# Side-chain changes in a minibinder against a Dictyoglomus phosphatase

Our target was the phosphorylated carbohydrates phosphatase from Dictyoglomus.

Target sequence: MKVSAVIFDMDGVIFDTERLGYILWKKACEEFGYIMTEEIYNETVGVNILETERIFKKYLGDIPFDKIYKRKIELTEEYIEKNGIPIKDGLFELLDFLDEKKMPRGIATSTERERAIPLLQRANILNRFDVIVCGDEVEKSKPEPDIFLLTAKKLKVDPKECIVLEDSDNGVLAATRAGMTPLLILDFKPPRPETLSRAYKVFNSLIEVKEYLKEII

Starting binder: MIKVEQLKGGSSIWYLLVATVKDKDGKDTVLAAAPFPASVDPKEARREFLKELREEGYKVELQ

Predicted complex (target, then binder):
């Protein structure tokens, strides 16, 4: 396999977004006397706020959801302002390895540029990537391949020579549709069977990705 | 020939079983993978996973 670039998804690959979401929902619920669990939170991953409310009420009863949600937003803003979003384990080790190999890399994120760039700047990793493509730069979102194809175009590499690091069902499908090699990084929600079939390899962390890439780059 | 490994899930409530086989170059190739609830005994999950692989026509040993 020839590898000419590595393309990173942002949430669930670079940033530990879902774990932070769980922690902060749990804190917000506890302030109102309710117990949030990983099982409950896991059902809300990837769904909108109306469906999140329905799920919370299914398990927790007639809760003051609007107040809890407002509190969760406040906690999230305070946390990110003070700390940024936590970095996924192994990111810096992998980036250092890619630097050593002079391997081009990009970001392809569904997050809008206005939100993505400040997060990457705060984490001091913006300059570690050659290209950053955000959700507002394509008309068709994942699972359509558009965002990955645009990233490869800006990197000036053949899609067939791109590795994609993804944690999501839609992201793995998008990478497959782009003709790229999807490496699945296990995140908070278990992948669907179809995603596991589409993934070229499955990893617990970016450390494991680095060790694998040492064998092939 | 078929090797089954257990991987931790991304959260505490699930884990993954992955079946691999070595290709002609000695590299691991994934045949199948499936997530299981953490509440399911890994030994039972492995048995069910291997049973499903056999039903799909793969030659696997139950252990």
């Amino acid at each position: 396999m020839k590898v000419s670039a590595v393309i990173f998804d942002m949430d669930g690959v670079i940033f530990d977004t879902e774990r932070l979401g769980y922690i902060l929902w749990k804190k917000a619920c506890e302030e109102f006397g309710y117990i949030m669990t990983e099982e409950i939170y896991n059902e809300t991953v990837g769904v909108n706020i109306l469906e999140t409310e329905r799920i919370f009420k299914k398990y927790l009863g007639d809760i003051p959801f609007d107040k809890i949600y407002k509190r969760k937003i406040e906690l999230t803003e305070e946390y990110i302002e003070k700390n940024g979003i936590p970095i996924k384990d192994g990111l810096f080790e992998l980036l250092d390895f890619l630097d050593e190999k002079k391997m081009p890399r990009g970001i392809a994120t569904s997050t809008e540029r206005e939100r993505a760039i400040p997060l990457l700047q705060r984490a001091n990793i913006l300059n570690r990537f050659d290209v950053i493509v955000c959700g507002d730069e394509v008309e068709k979102s994942k699972p359509e391949p558009d965002i990955f194809l645009l990233t490869a175009k800006k990197l000036k590499v053949d899609p067939k020579e791109c590795i994609v690091l993804e944690d999501s069902d839609n992201g793995v499908l998008a990478a497959t549709r782009a003709g790229m090699t999807p490496l699945l990084i296990l995140d908070f929600k278990p992948p669907r069977p179809e995603t596991l079939s589409r993934a070229y390899k499955v990893f617990n962390s970016l450390i494991e990705v680095k060790e694998y890439l040492k064998e092939i780059i | 020939m078929i090797k089954v490994e257990q991987l931790k899930g991304g959260s505490s409530i699930w884990y993954l079983l992955v079946a691999t086989v070595k290709d002609k170059d000695g590299k691991d190739t994934v045949l199948a993978a499936a997530p299981f609830p953490a509440s399911v005994d890994p030994k039972e999950a492995r048995r069910e996973f291997l049973k499903e692989l056999r039903e799909e026509g793969y030659k696997v040993e139950l252990q």

Every structure and binding effect here was computed rather than measured, and would need experiments to confirm it.

## Trp14Leu

We began with Trp14Leu, taking the starting design as the reference. On the binder's second strand, Trp14 lay against target Leu186, Lys189, Pro190 and Pro191, and hydrogen-bonded to the backbone of target Phe188.

Against the target, the leucine form was predicted to perform far worse than the reference. It could not be placed reliably. Leucine has neither the broad ring nor its hydrogen-bond donor, and either loss might have mattered.

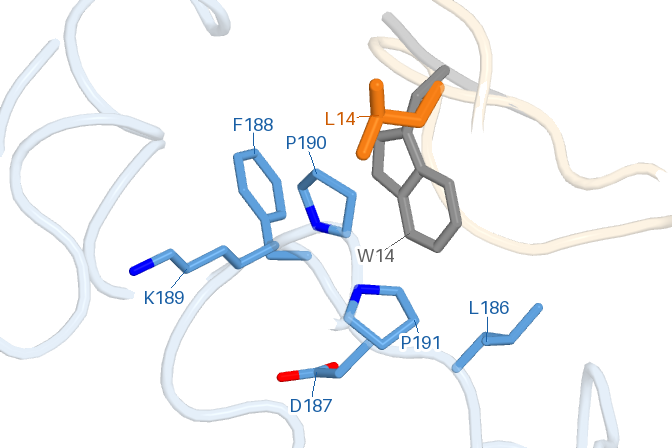
Trp14Leu overlaid on the reference pose near target Leu186 through Pro191, with the old side chain gray, the new one orange and target residues blue. Only one of the repeated predictions is pictured each time, with dashes for its possible hydrogen bonds; a bond that most other predictions lack is treated as absent in the text.

## Leu7Glu + Trp14Phe + Asp28Pro

This variant put phenylalanine into that same tryptophan site. It also changed binder Leu7, which grazed target Asn204, and binder Asp28, which had no lasting contact.

With these changes, the binder was expected to bind far less readily, and we kept the reference. No dependable pose emerged. Perhaps an aromatic ring alone was not enough at position 14, although proline could also have disturbed the third strand.

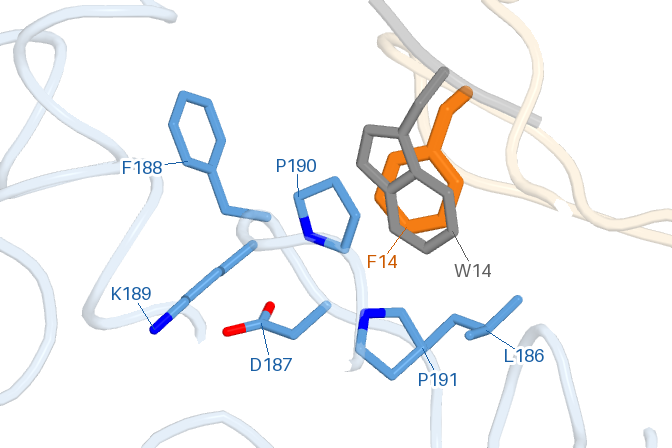
Trp14Phe beside target Leu186 through Pro191.

## Lys8His + Gly10Trp + Ala34Trp

In a binder loop, the backbones of Lys8 and Gly10 hydrogen-bonded to target Asn204 and Arg19, respectively. Binder Ala34, on the third strand, just reached target Leu196.

As a variant of the reference, this was a weaker binder in the prediction, and it was dropped. Its position on the target was uncertain, so we could only suspect that the bulky rings, or the loss of a flexible glycine, spoiled the fit.

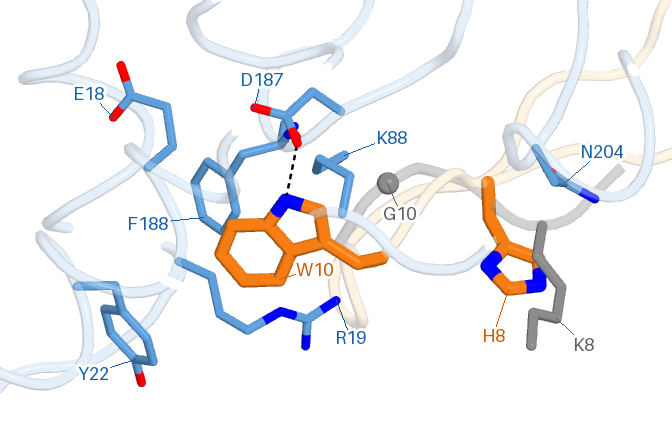
Gly10Trp and Lys8His, with target residues including Arg19, Asp187 and Asn204.

## Pro35Val

Binder Pro35, on the third strand, rested against target Pro190. Here it became valine.

The valine form performed better against the target in the prediction, and became the reference. Val35 kept the contact with target Pro190 and also reached Pro191. Its branched, nonpolar side chain probably covered those rings more fully, and valine generally suits a strand better than proline does.

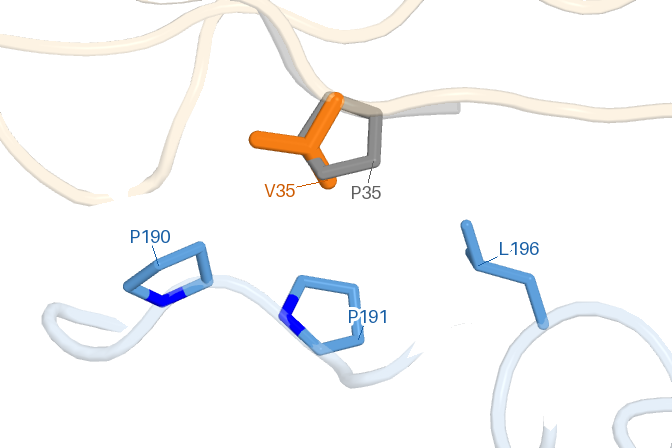
Pro35Val with target Pro190, Pro191 and Leu196.

## Ser12His + Leu16Trp + Ala34Val

Binder Ser12, in the loop, hydrogen-bonded to target Glu38 through both backbone and side chain. Binder Leu16, on the second strand, sat against target Leu196 and Val202, while binder Ala34 brushed that same leucine.

Carrying these changes, the binder was computed to bind far less readily, so the reference stood. There was no trustworthy pose to inspect. Crowding by tryptophan was one possibility, but we could not separate it from the other changes.

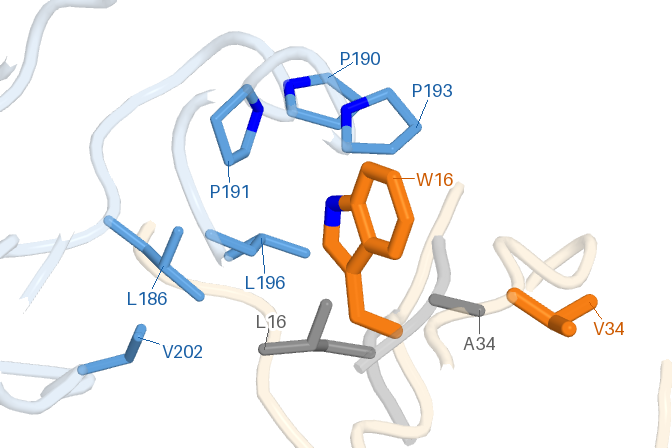
Leu16Trp and Ala34Val near target Pro191, Leu196 and Val202.

## Leu7Phe + Lys22Glu + Ala33Ser

On the binder's first strand, Leu7 now touched target Val202. Lys22, on its second strand, had no regular partner, and Ala33, on its third, lay against target Leu196.

This variant was a far stronger predicted binder, and took over as the reference. Phe7 spread across target Leu186, Val202, Phe203 and Asn204, Glu22 formed a salt bridge with target Lys201, and Ser33 only skimmed target Pro193 and Leu196. Elsewhere, binder Gly9 gained a backbone hydrogen bond to target Asn204, while binder Ser11 lost its bond to target Phe188. Broader packing and complementary charge plausibly helped, though the gain belonged to the changes as a group.

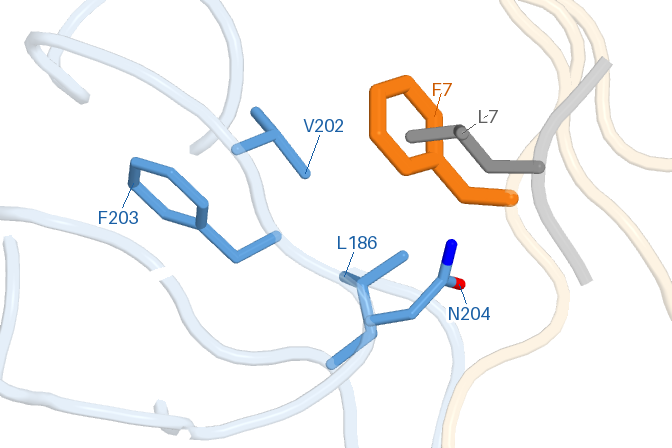
Leu7Phe with target Leu186, Val202, Phe203 and Asn204.

## Ser12Ala + Lys27Tyr + Ser33Gly

Binder Lys27, on the third strand, lay along target Tyr200 and hydrogen-bonded to the backbone of target Ser197. It changed together with binder Ser12, the partner of target Glu38, and the lightly engaged Ser33.

Against the target, this form was modelled as far worse than the reference, and was discarded. Ala12 retained only the backbone bond to target Glu38, Tyr27 reached instead to target Glu215 and Ile216, and Gly33 hardly met target Leu196. Losing the serine hydroxyl or redirecting position 27 could each have been costly.

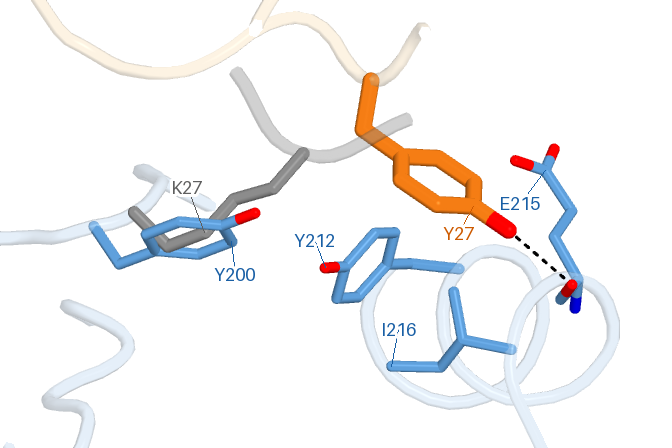
Lys27Tyr, with the old binder overlaid on the new pose, near target Tyr200, Glu215 and Ile216.

## Phe7Tyr + Ile13Ser + Trp14Tyr

Here the binder's Phe7 covered the patch around target Val202, and its Trp14 lay along the loop containing target Phe188. Binder Ile13 leaned on target helix residues Glu38, Glu39 and Asn42.

So changed, the binder was expected to bind far less readily, and the reference stayed. Tyr7 merely grazed target Asn204. Ser13 hydrogen-bonded to target Glu38 and Asn42, while Tyr14 bonded to the backbone of target Asp187 and touched Lys189 through Pro191. The new polar contacts apparently could not make up for the lost packing.

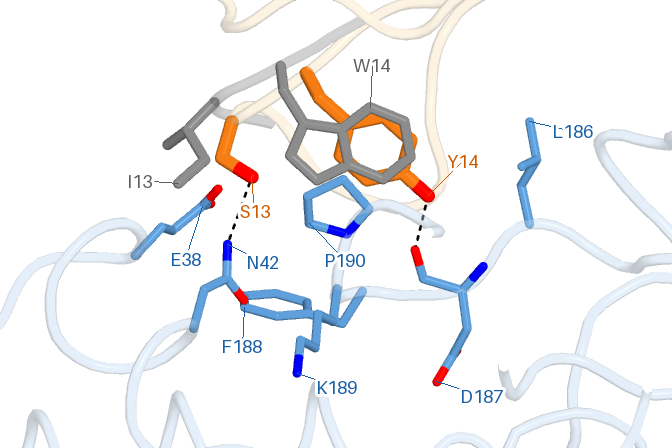
Trp14Tyr and Ile13Ser with target Glu38, Asn42 and Leu186 through Pro190.

## Lys27Ala

Next, alanine replaced binder Lys27, the long side chain that met target Tyr200 and the backbone of Ser197.

As a variant of the reference, Lys27Ala was a far weaker predicted binder, and was not kept. Ala27 still touched target Tyr200 and made a backbone hydrogen bond to it, but the bond to target Ser197 disappeared, as did that between binder Gly9 and target Asn204. This suggested that lysine's reach and terminal amine mattered.

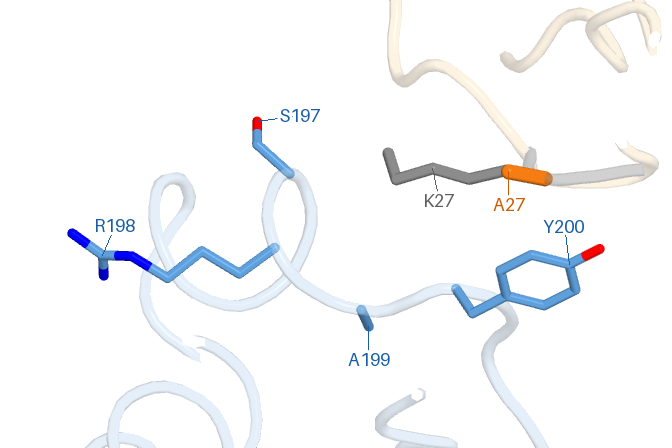
Lys27Ala beside target Ser197 through Tyr200.

## Asp28Ser

In this reference, binder Asp28 paired backbone to backbone with target Tyr200 and formed a salt bridge with target Lys201. It became serine.

The serine form performed far worse than the reference in the computation, and we set it aside. Ser28 had no persistent contact, and binder Phe7 lost target Phe203 and Asn204, although some contacts appeared elsewhere. The negative charge may have helped hold the binder's third strand against the target.

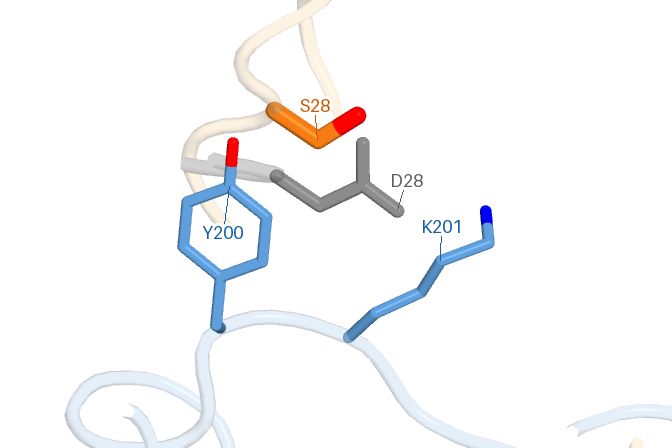
Asp28Ser with target Tyr200 and Lys201.

## Asp25Leu

This change put leucine at binder Asp25, a loop residue whose backbone hydrogen-bonded to target Tyr200.

With Asp25Leu, the binder was predicted to bind far less readily, leaving the reference in place. Leu25 found no stable partner, and the salt bridge from binder Glu22 to target Lys201 was among the other losses. Aspartate often stabilizes turns, so the effect might have come through loop shape.

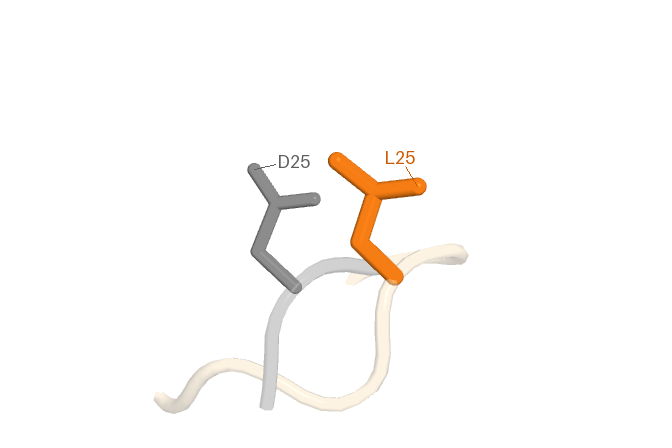
Asp25Leu, with the old binder overlaid on the new pose and no target residue near enough to draw.

## Phe7Met + Ile13Met + Asp28Asn

These changes spanned the binder's interface: Phe7 on the patch around target Val202, Ile13 on the target helix, and Asp28 at target Tyr200 and Lys201.

The variant was computed to be a far weaker binder than the reference, and went no further. Met7 kept only target Val202 and Phe203, Met13 lost target Asn42, and Asn28 scarcely reached target Lys201. Flexible methionines may have fitted less snugly, and asparagine lacked the charge for a salt bridge.

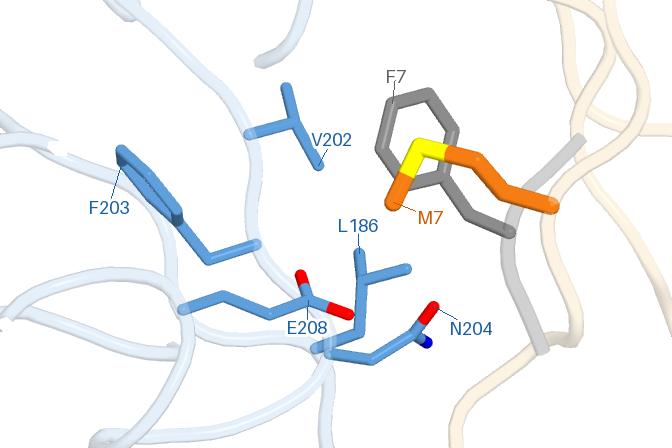
Phe7Met near target Leu186 and Val202 through Asn204.

## Ser12Pro + Glu22Ser + Gly26Pro

The backbone of binder Gly26, on the third strand, hydrogen-bonded to target Tyr200 and Lys201. It changed alongside binder Ser12 and Glu22, the partners of target Glu38 and Lys201.

Against the target, this form was predicted to fare far worse, so we retained the reference. Pro12 touched target Glu38 without hydrogen bonding, Ser22 lost the salt bridge, and Pro26 bonded only to target Tyr200. Proline's inability to donate a backbone hydrogen bond may have compounded the loss of charge.

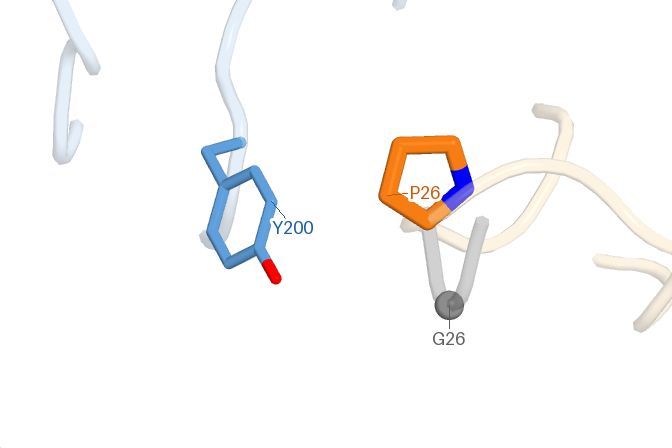
Gly26Pro beside target Tyr200, with the old binder overlaid on the new pose.

## Leu16Lys

Binder Leu16 now nestled against target Pro191 and Leu196. This variant made it lysine.

With lysine there, the binder was expected to bind far less readily, and the change was dropped. No reliable arrangement of the complex emerged. A likely reason was the cost of burying a charge against nonpolar side chains.

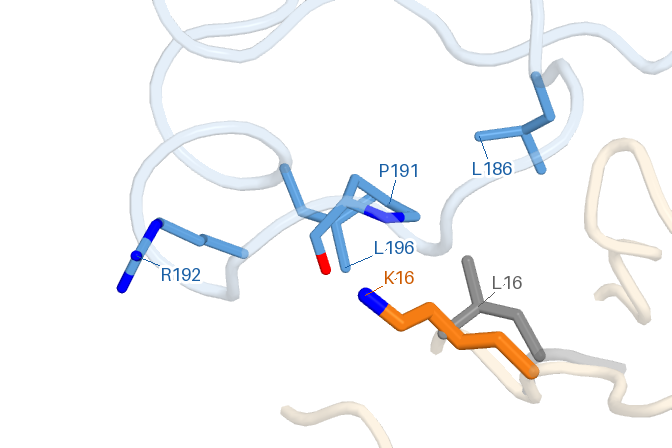
Leu16Lys overlaid on the reference pose, with target Leu186, Pro191, Arg192 and Leu196.

## Glu22Ala

Here binder Glu22, which paired with target Lys201, changed to alanine on its own.

As a variant of the reference, Glu22Ala was a weaker predicted binder, and was not adopted. Ala22 made no lasting contact, and binder Gly26 lost its bonds to target Tyr200 and Lys201. That supported a role for the glutamate, perhaps including steadying the neighboring backbone.

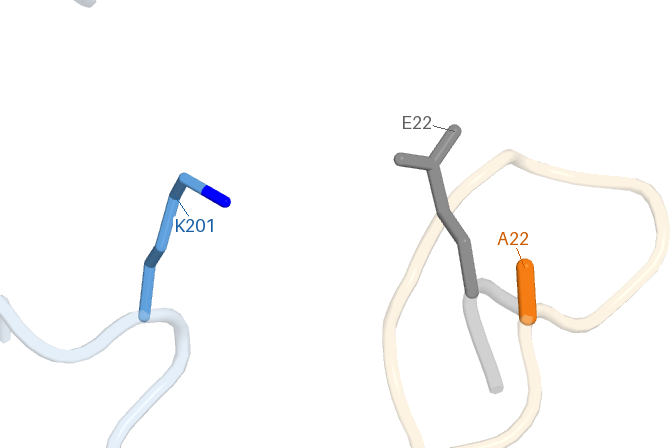
Glu22Ala with target Lys201.

## Phe7Gly + Lys27Arg + Asp28Pro

This variant changed binder Phe7, on the patch around target Val202, along with binder Lys27 and Asp28, which between them engaged target Ser197, Tyr200 and Lys201.

The resulting form performed far worse in the prediction, and the reference held. Gly7 only brushed target Leu186 and Asn204, Arg27 had no consistent partner, and Pro28 just reached target Lys201. Losses in both packing and polar contacts probably contributed.

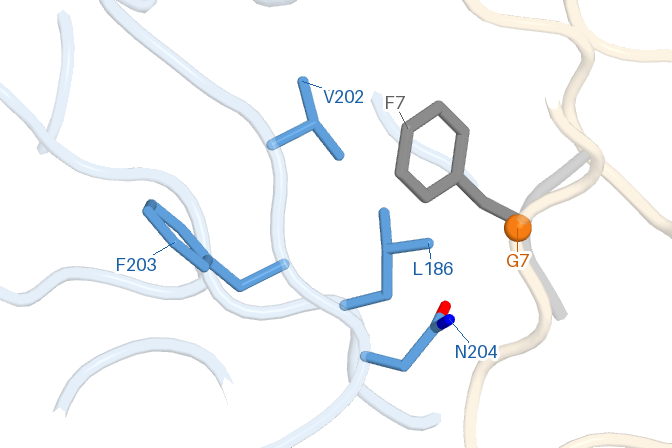
Phe7Gly with target Leu186, Val202, Phe203 and Asn204.

## Leu16Phe

Phenylalanine replaced binder Leu16, the residue resting on target Pro191 and Leu196.

With Leu16Phe, the binder was modelled as binding far less readily than the reference, and the change was not kept. Phe16 retained those partners and added target Leu186, but binder Trp14 lost that same residue, and binder Phe7 lost target Asn204. The ring may have displaced its neighbors, though the contacts did not fully explain so large a drop.

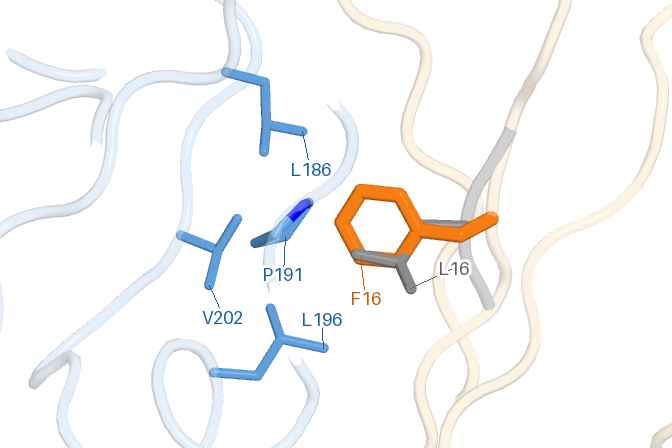
Leu16Phe with target Leu186, Pro191, Leu196 and Val202.

## Leu7Phe + Lys22Glu + Ala33Ser + Pro35Val

These were the changes carried into the best design, which had a confidently modelled interface and was predicted to bind far better than the start.

Final binder: MIKVEQFKGGSSIWYLLVATVEDKDGKDTVLASAVFPASVDPKEARREFLKELREEGYKVELQ

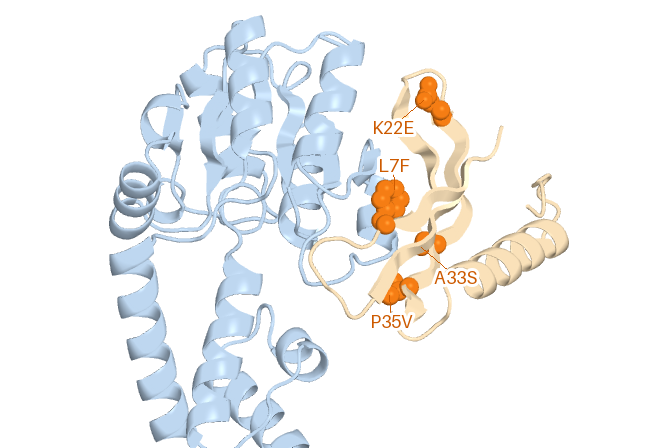
The whole final complex, with the target pale blue, the binder pale orange and side chains that differ from the start as orange spheres.

So what did this target want? The predictions favored closely fitted nonpolar side chains on the binder: phenylalanine at 7 over target Leu186 and Val202 through Asn204, tryptophan at 14 bonding to the backbone of target Phe188, leucine at 16 against target Pro191 and Leu196, and valine at 35 beside target Pro190.

They also favored a polar edge facing target Ser197, Tyr200 and Lys201, built from binder Glu22, Asp25, Lys27 and Asp28. Keeping binder Gly26 on that edge, and binder Ser12 and Ile13 against the target helix, looked sensible too, although these positions, like 7, were only changed in combinations.

The predictions argued against shrinking binder Trp14 or Lys27, putting a charge or a large ring at 16, placing leucine in the loop at 25, and removing either acid that faced target Lys201.